The target is the chemotaxis protein CheW.

Target sequence: MADVQVNDFDTKQFIVFSLGDERFGIDSLKITTIDRMKTITRVPKTPSYIKGVINLRGDIIPVMDLRDRFNLPAVEETEETRIIILKLEEVSIGVIVDQVQQTIQLSGEDIENTTSLINSAAAEYIFGIGKVGGEIVTLINFEKLVKL

Starting minibinder: DEDDDDDEDDEDEIREKIEKLVKNAVKALKIILLLSGDKENAEELYEAFAEAAAEIIKEAIAEAEEE

Predicted complex (target, then binder):
């Protein structure tokens, strides 16, 4: 557990999650909670990456399978599988990930442009690449989902 | 006389829970429509979502009544 007081001027905190061998980061301020898998009520007639909806303490939240959305092979749920609940303005969505790791702190100097990520199914959501301890973390946000 | 107030409070609490669930279901439907991106299937998706939402709302109400 990295409980670090953040210097707000130049750094942002990201929560790192994985899909297979790939590491992704989401701004922690966009995350409401990280839950274990729950029973998902299927909504027919949706694209396959929309798994359905969950009831989270009285909130009905749509859930998206990120592996499917990013065209990655399906895997079986494990004890490490998580649903990350994102707050995007006034709406919430859940995204299923293989596991959630620790938080990291990144400054603007730690973030590079995404020009090297051409043709990725995730490219629409990518805004940068972060480097931490020799590892690469692909930085994403889902704000485009609510700004049509 | 005063017994009516107790019954009314229980009914108001259940009504508020249902109204919140419906409001949240509408928000969820909007997101699902955006994620799907298929305007031609919007009406079919609305109907499918309504059925799924009704099931999850019923389960949520049942859980609240067990408390």
């Amino acid at each position: 557990m990295a409980d670090v007081q953040v210097n707000d001027f130049d750094t942002k905190q990201f929560i790192v999650f994985s899909l297979g061998d790939e590491r992704f980061g989401i701004d922690s301020l966009k995350i409401t909670t990280i839950d274990r898998m729950k029973t998902i009520t299927r909504v027919p007639k949706t694209p396959s990456y929309i798994k359905g909806v969950i009831n989270l303490r009285g909130d009905i939240i749509p859930v998206m399978d990120l592996r499917d959305r990013f065209n990655l092979p399906a895997v079986e749920e494990t004890e490490e599988t998580r649903i990350i609940i994102l707050k995007l303005e006034e709406v919430s969505i859940g995204v299923i990930v293989d596991q959630v790791q620790q938080t990291i702190q990144l400054s603007g100097e730690d973030i590079e442009n995404t020009t090297s990520l051409i043709n990725s199914a995730a490219a629409e959501y990518i805004f940068g690449i972060g480097k931490v301890g020799g590892e690469i973390v692909t930085l994403i946000n889902f704000e485009k989902l609510v700004k049509l | 006389d005063e017994d009516d107030d107790d019954d009314e409070d229980d009914e108001d609490e259940i009504r508020e829970k249902i109204e919140k669930l419906v409001k949240n279901a509408v928000k969820a439907l909007k997101i699902i429509l955006l994620l799907s991106g298929d305007k031609e299937n919007a009406e079919e998706l609305y109907e499918a979502f309504a059925e799924a939402a009704a099931e999850i709302i019923k389960e949520a109400i049942a859980e609240a009544e067990e408390e």

All structures and effects described here come from computation, not from experiment.

## Variant 1

With p.Lys27Tyr in helix 1 and p.Ile56Leu in helix 2 of the binder, predicted affinity decreases. Neither this variant nor the starting design docks reliably on CheW, so contacts cannot explain the loss. The starting design remains the baseline.

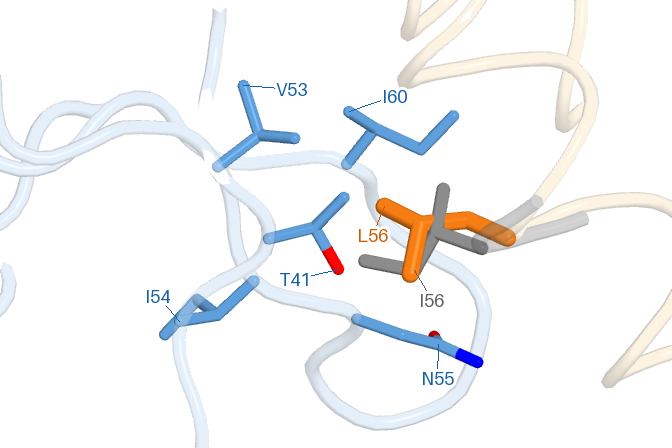
Binder p.Ile56Leu (old side chain gray, new orange) with target Val53, Asn55 and Ile60 (blue). Each close-up shows one of several predicted models, with close polar atoms joined by dashes; only those that persist from model to model count as bonds in the text.

## Variant 2

Combining p.Ala28Val in helix 1 with p.Ile57Val in helix 2 leaves predicted affinity about the same. One nonpolar side chain grows and another shrinks, but no definite binding mode emerges. Neither mutation is kept.

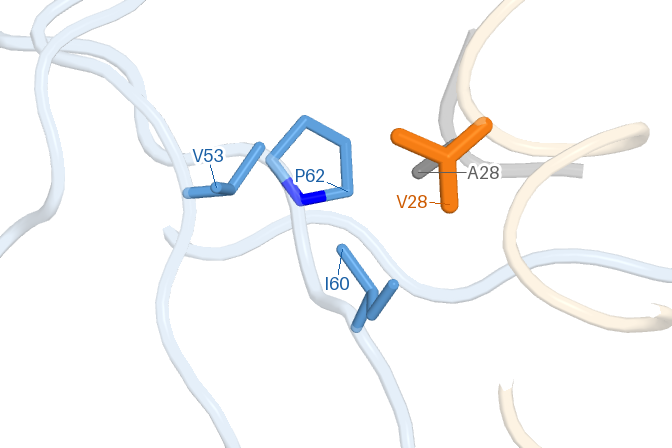
Binder p.Ala28Val with target Val53, Ile60 and Pro62.

## Variant 3

The mutations p.Lys27Arg and p.Leu35Arg in helix 1, plus p.Glu63Ala in helix 2, give a poorer predicted binder. The design loses a hydrophobic side chain and some net negative charge. Its placement is too uncertain to suggest a cause, and the baseline stands.

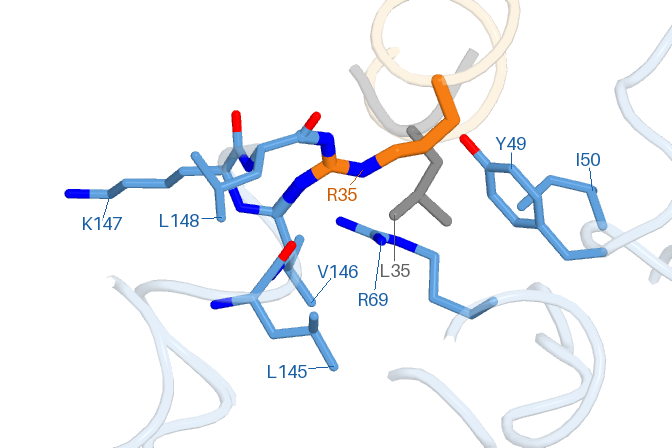
Binder p.Leu35Arg with target Tyr49, Ile50 and Val146.

## Variant 4

Predicted affinity hardly moves with p.Phe49Thr and p.Ala52Val. Helix 2 trades an aromatic ring and a methyl group for two β-branched side chains, still without settling on the target. Both mutations are dropped.

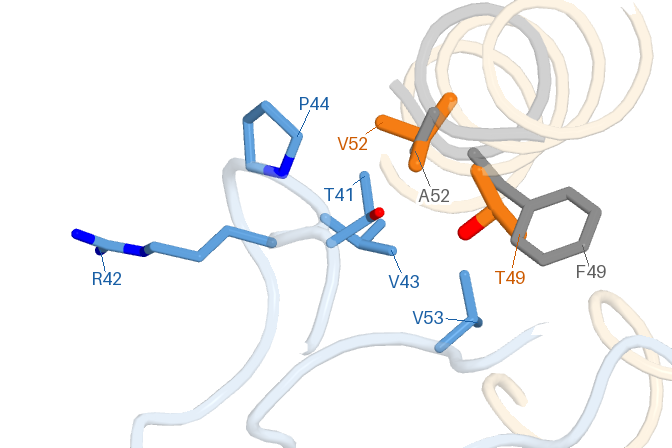
Binder p.Phe49Thr and p.Ala52Val with target Thr41, Val43 and Val53.

## Variant 5

In helix 1, p.Ile31Leu and p.Ser36Ala yield a comparable predicted binder. Moving a branch point and removing a hydroxyl are conservative changes, and the docking stays unresolved. Neither is retained.

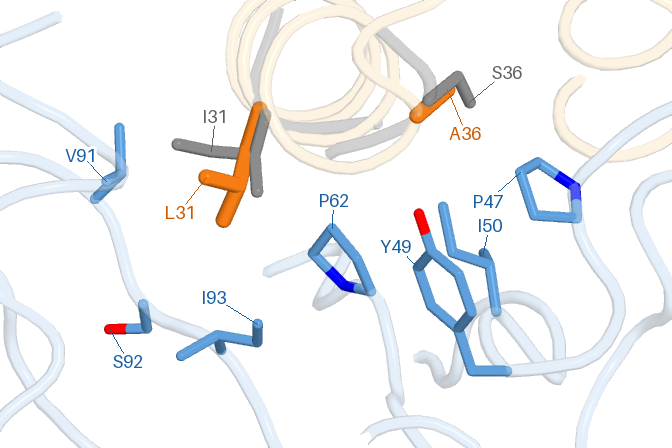
Binder p.Ile31Leu and p.Ser36Ala with target Pro47, Pro62 and Val91.

## Variant 6

When p.Ala25Val and p.Ala28Ile enter helix 1, predicted affinity decreases. β-branched residues generally suit helices less well than alanine, which may contribute, but there are no trustworthy contacts to examine. The baseline is unchanged.

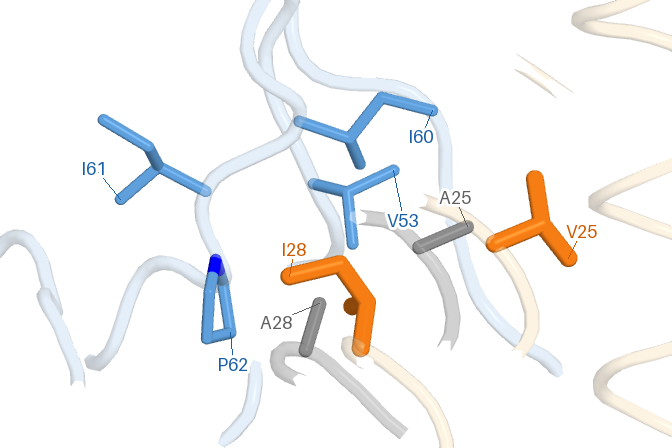
Binder p.Ala25Val and p.Ala28Ile with target Val53, Ile60 and Pro62.

## Variant 7

Together, p.Leu21Met in helix 1 and p.Ala48Asn in helix 2 make a far better predicted binder, which becomes the baseline. The complex is now well defined. The binder's flexible Met21 lies against target Gly58, where the lack of a side chain leaves the backbone accessible. Binder Asn48 rests on target Pro44 and hydrogen-bonds to its backbone, something alanine's methyl group cannot do. An anchor on each helix may fix the orientation, although the two contributions cannot be separated.

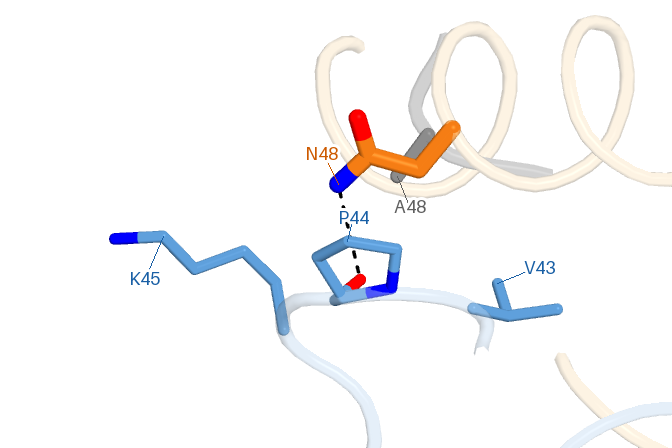
Binder p.Ala48Asn with target Val43, Pro44 and Lys45.

## Variant 8

With p.Leu35Thr in helix 1 and p.Ala52Asn and p.Ile56Tyr in helix 2, predicted affinity decreases sharply, and the defined binding mode disappears. In the baseline, binder Leu35 sits among target Tyr49, Ile50, Met64 and Val146. Binder Ala52 grazes the surface around target Val43, and binder Ile56 meets target Val53, Asn55 and Ile60. Adding polar groups and changing size at these largely nonpolar sites probably spoils the fit. All three are discarded.

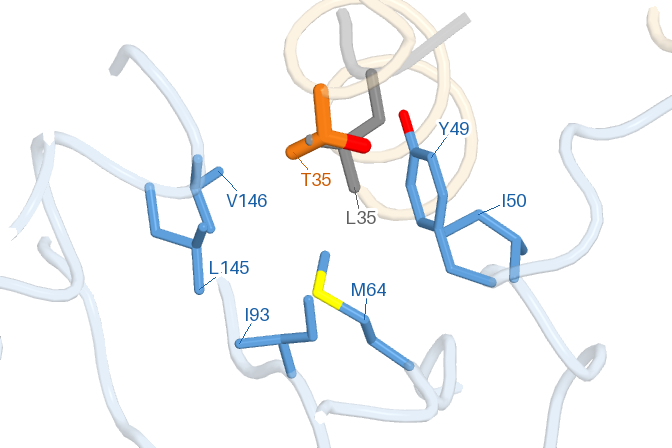
Binder p.Leu35Thr with target Tyr49, Ile50, Met64 and Val146.

## Variant 9

The variant carrying p.Ser36Phe in helix 1 and p.Phe49Met in helix 2 is a much poorer predicted binder and no longer docks convincingly. Previously, binder Ser36 touched target Pro47, and binder Phe49 covered target Val53. A ring may be too large at the first site, or missed at the second. The baseline holds.

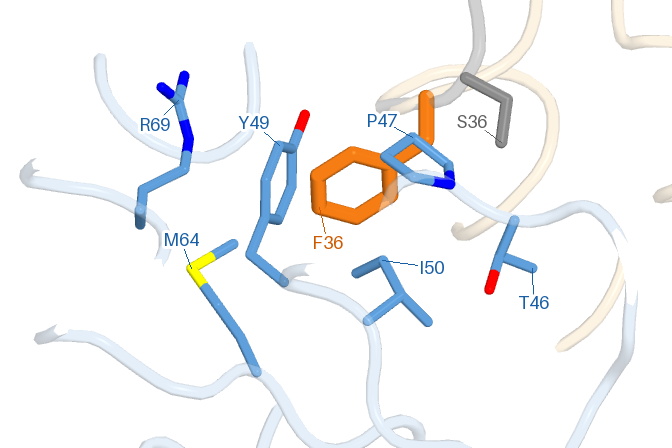
Binder p.Ser36Phe, overlaid on the baseline pose, with target Thr46, Pro47 and Tyr49.

## Variant 10

Predicted affinity increases with p.Asn24Thr in helix 1 and p.Ile56Leu in helix 2, and both are kept. Binder Asn24 hydrogen-bonded to target Asp59; threonine still touches that residue but bonds to the backbone of target Ile60. Binder Lys20 gains a salt bridge to target Asp59 and a hydrogen bond to the backbone of target Arg57.

Binder Leu56 keeps isoleucine's partners and adds target Thr41 and Ile54, while binder Leu35 loses target Met64 and Val146. The rearranged polar network plausibly helps, but neither mutation is tested alone.

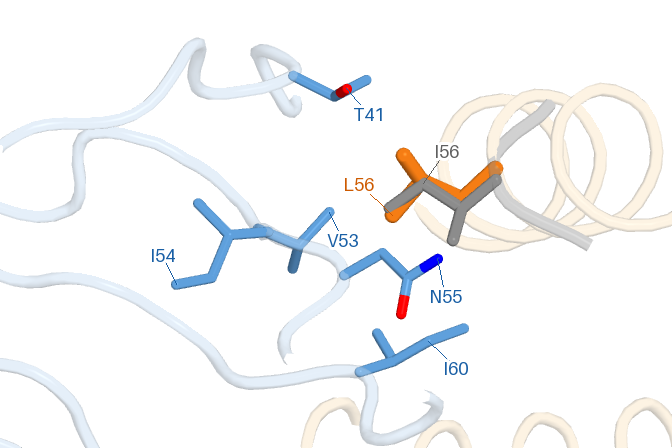
Binder p.Ile56Leu with target Thr41, Val53, Ile54 and Ile60.

## Variant 11

Introducing p.Leu34Tyr in helix 1 and p.Leu56Tyr in helix 2 produces a far poorer predicted binder, so neither stays. Binder residue 34 moves from target Val146 to Leu145. Binder Tyr56 retains leucine's neighbors and adds hydrogen bonds to target Thr41 and the Val53 backbone. Meanwhile, binder Lys20 and Met21 lose target Gly58 and Asn55, respectively. The bulky rings may displace helix 1, though the contacts do not explain so large a loss.

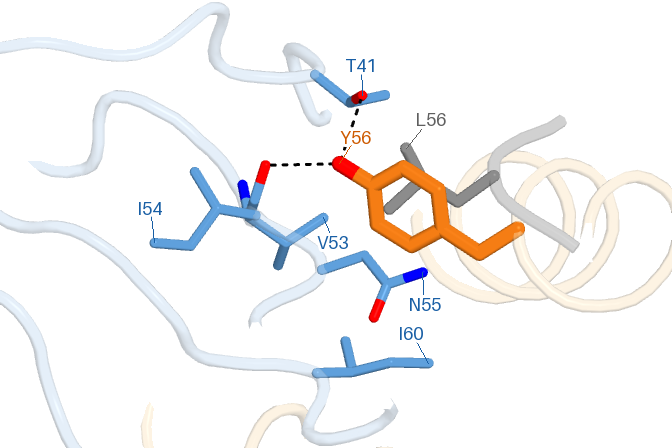
Binder p.Leu56Tyr with target Thr41, Val53 and Asn55.

## Variant 12

The helix 1 pair p.Ile31Leu and p.Leu34Arg gives a better predicted binder and a new baseline. Binder residue 31 keeps target Val91 and Val146 but leaves Pro62. Binder Arg34 only brushes target Val146, on which leucine rested, and binder Leu35 regains that valine. Arginine may suit a partly exposed position, but other contacts are lost, and the gain has no clear structural explanation.

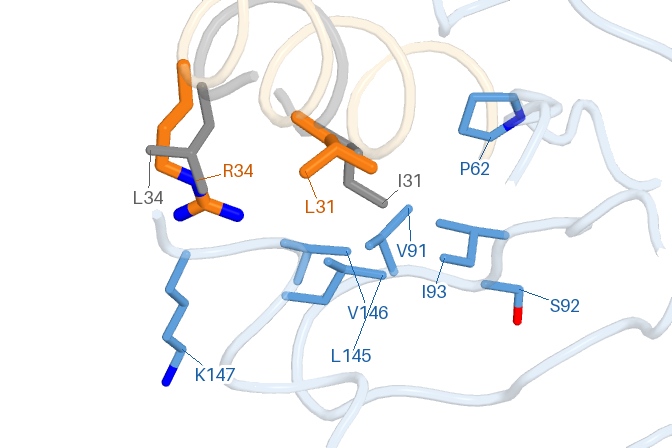
Binder p.Ile31Leu and p.Leu34Arg with target Pro62, Val91 and Val146.

## Variant 13

After p.Ser36Ala in helix 1 and p.Glu51Ala in helix 2, predicted affinity is essentially unchanged. Binder Ala36 meets target Pro47 as serine did, suggesting that the hydroxyl is dispensable. Binder residue 51 has no lasting target partner in either form. Neither mutation is adopted.

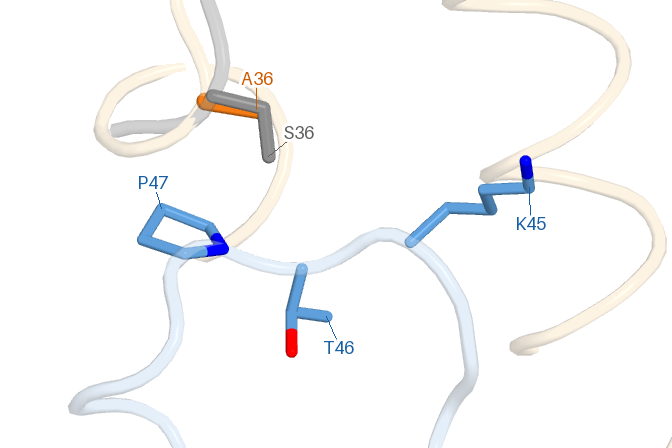
Binder p.Ser36Ala with target Lys45, Thr46 and Pro47.

## Variant 14

Predicted affinity decreases steeply with p.Ile32Phe in helix 1 and p.Leu56Thr in helix 2. Binder Phe32 keeps target Ile50 and Pro62, loses Thr46, and reaches Val43, Gly52 and Val53. Binder Thr56 hydrogen-bonds to target Thr41 but gives up Val53 and Ile54. Crowding by the ring, lost hydrophobic cover on the target strand, or both could be responsible. The pair is dropped.

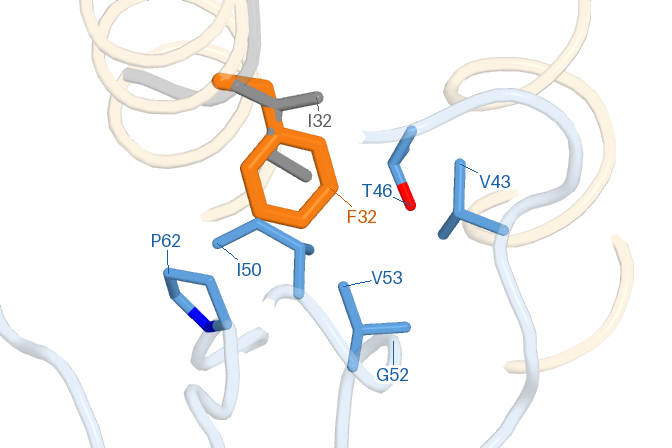
Binder p.Ile32Phe with target Val43, Ile50, Val53 and Pro62.

## Variant 15

Three helix 2 mutations, p.Glu44Trp, p.Glu55Asp and p.Leu56Ile, leave predicted affinity roughly level. Binder Trp44 adds target Pro44 to the existing Lys45 contact, and the shorter binder Asp55 loses a faint touch on target Thr41. Binder Ile56 holds target Val53 and Ile60 but releases Ile54 and Asn55. The binder shifts, with gains and losses that appear to cancel. The baseline stays.

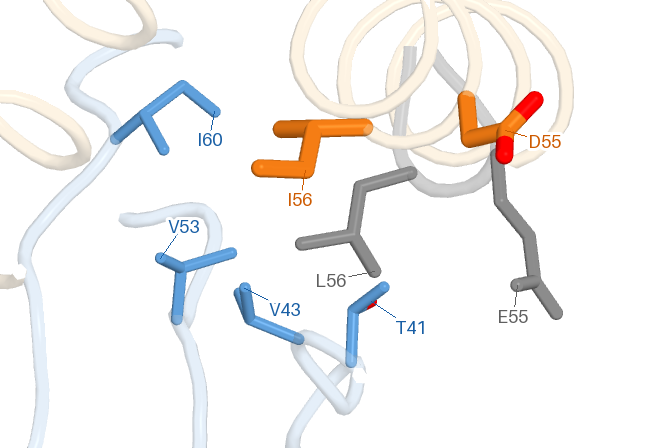
Binder p.Leu56Ile and p.Glu55Asp, with the old binder overlaid on the new pose, beside target Thr41, Val53 and Ile60.

## Variant 16

With p.Lys17Leu, p.Lys20Arg and p.Ser36Ala, all in helix 1, predicted affinity increases, and all three join the baseline. Binder Leu17 just reaches target Gly58, whereas lysine had no stable contact. Binder Arg20 preserves the contact with target Gly58 and the salt bridge to Asp59, but loses the bond to the Arg57 backbone. Binder Ala36 stays on target Pro47. Since p.Ser36Ala appeared in two neutral variants, the other mutations are likelier contributors, though the contacts do not show why.

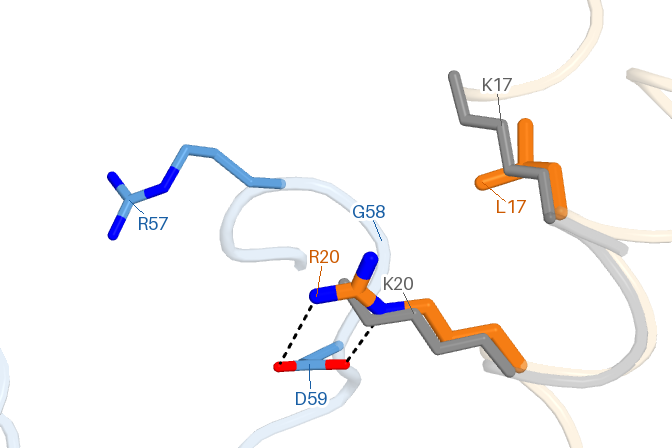
Binder p.Lys17Leu and p.Lys20Arg with target Arg57, Gly58 and Asp59.

## Variant 17

Adding p.Asp1Asn at the N-terminus and p.Lys27Ile in helix 1 gives a similar predicted binder. Binder residue 1 makes no persistent target contact either way. Binder Ile27 leans on target Val91 as lysine did, so hydrocarbon may be all that this contact needs. Neither mutation is kept.

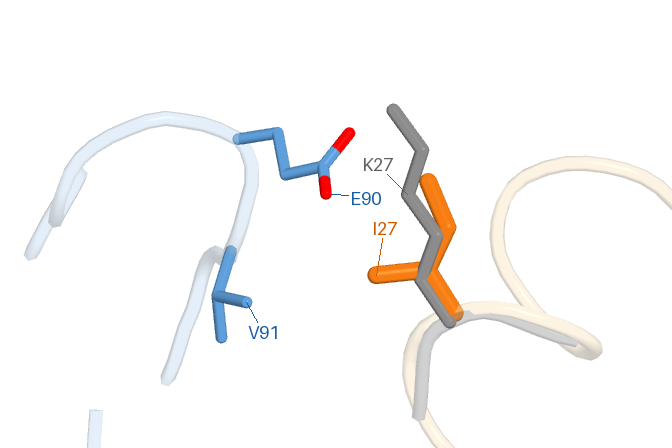
Binder p.Lys27Ile with target Glu90 and Val91.

## What the predictions favor

Variant 16 is the best design overall, a far better predicted binder than the start, with a confidently modelled interface.

Final sequence: DEDDDDDEDDEDEIRELIERMVKTAVKALKLILRLAGDKENAEELYENFAEAAAELIKEAIAEAEEE

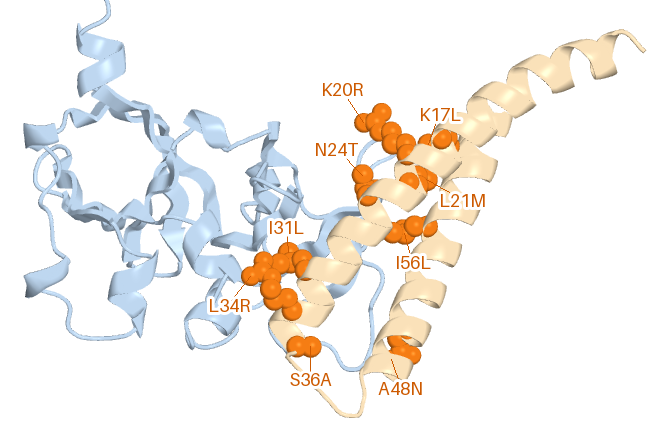
The final complex, with CheW pale blue, the binder pale orange and side chains that differ from the start as orange spheres.

The predictions favor a hydrophobic face spread over two helices, supported by a few polar anchors. On binder helix 1, Met21 and Ala25 cover target Ile60, Ala28 and Ile32 meet target Pro62, and Leu35 spans target Ile50 and Val146. A small residue at binder position 36 suits target Pro47, and either lysine or isoleucine at binder position 27 serves target Val91. On helix 2, aromatic Phe49 meets target Val43 and Val53, while leucine, or perhaps isoleucine, at position 56 covers target Val53 and Ile60.

The favored polar anchors are a positive charge at binder position 20 for target Asp59, threonine at 24 for the backbone of target Ile60, and asparagine at 48 for the backbone of target Pro44.

On the evidence of combined mutations, the predictions argue against aromatic rings at binder positions 32, 34, 36 and 56, and against polar replacements at 35 and 56. Extra hydrogen bonds from position 56 do not rescue predicted affinity, which suggests that size and hydrophobic fit matter more there.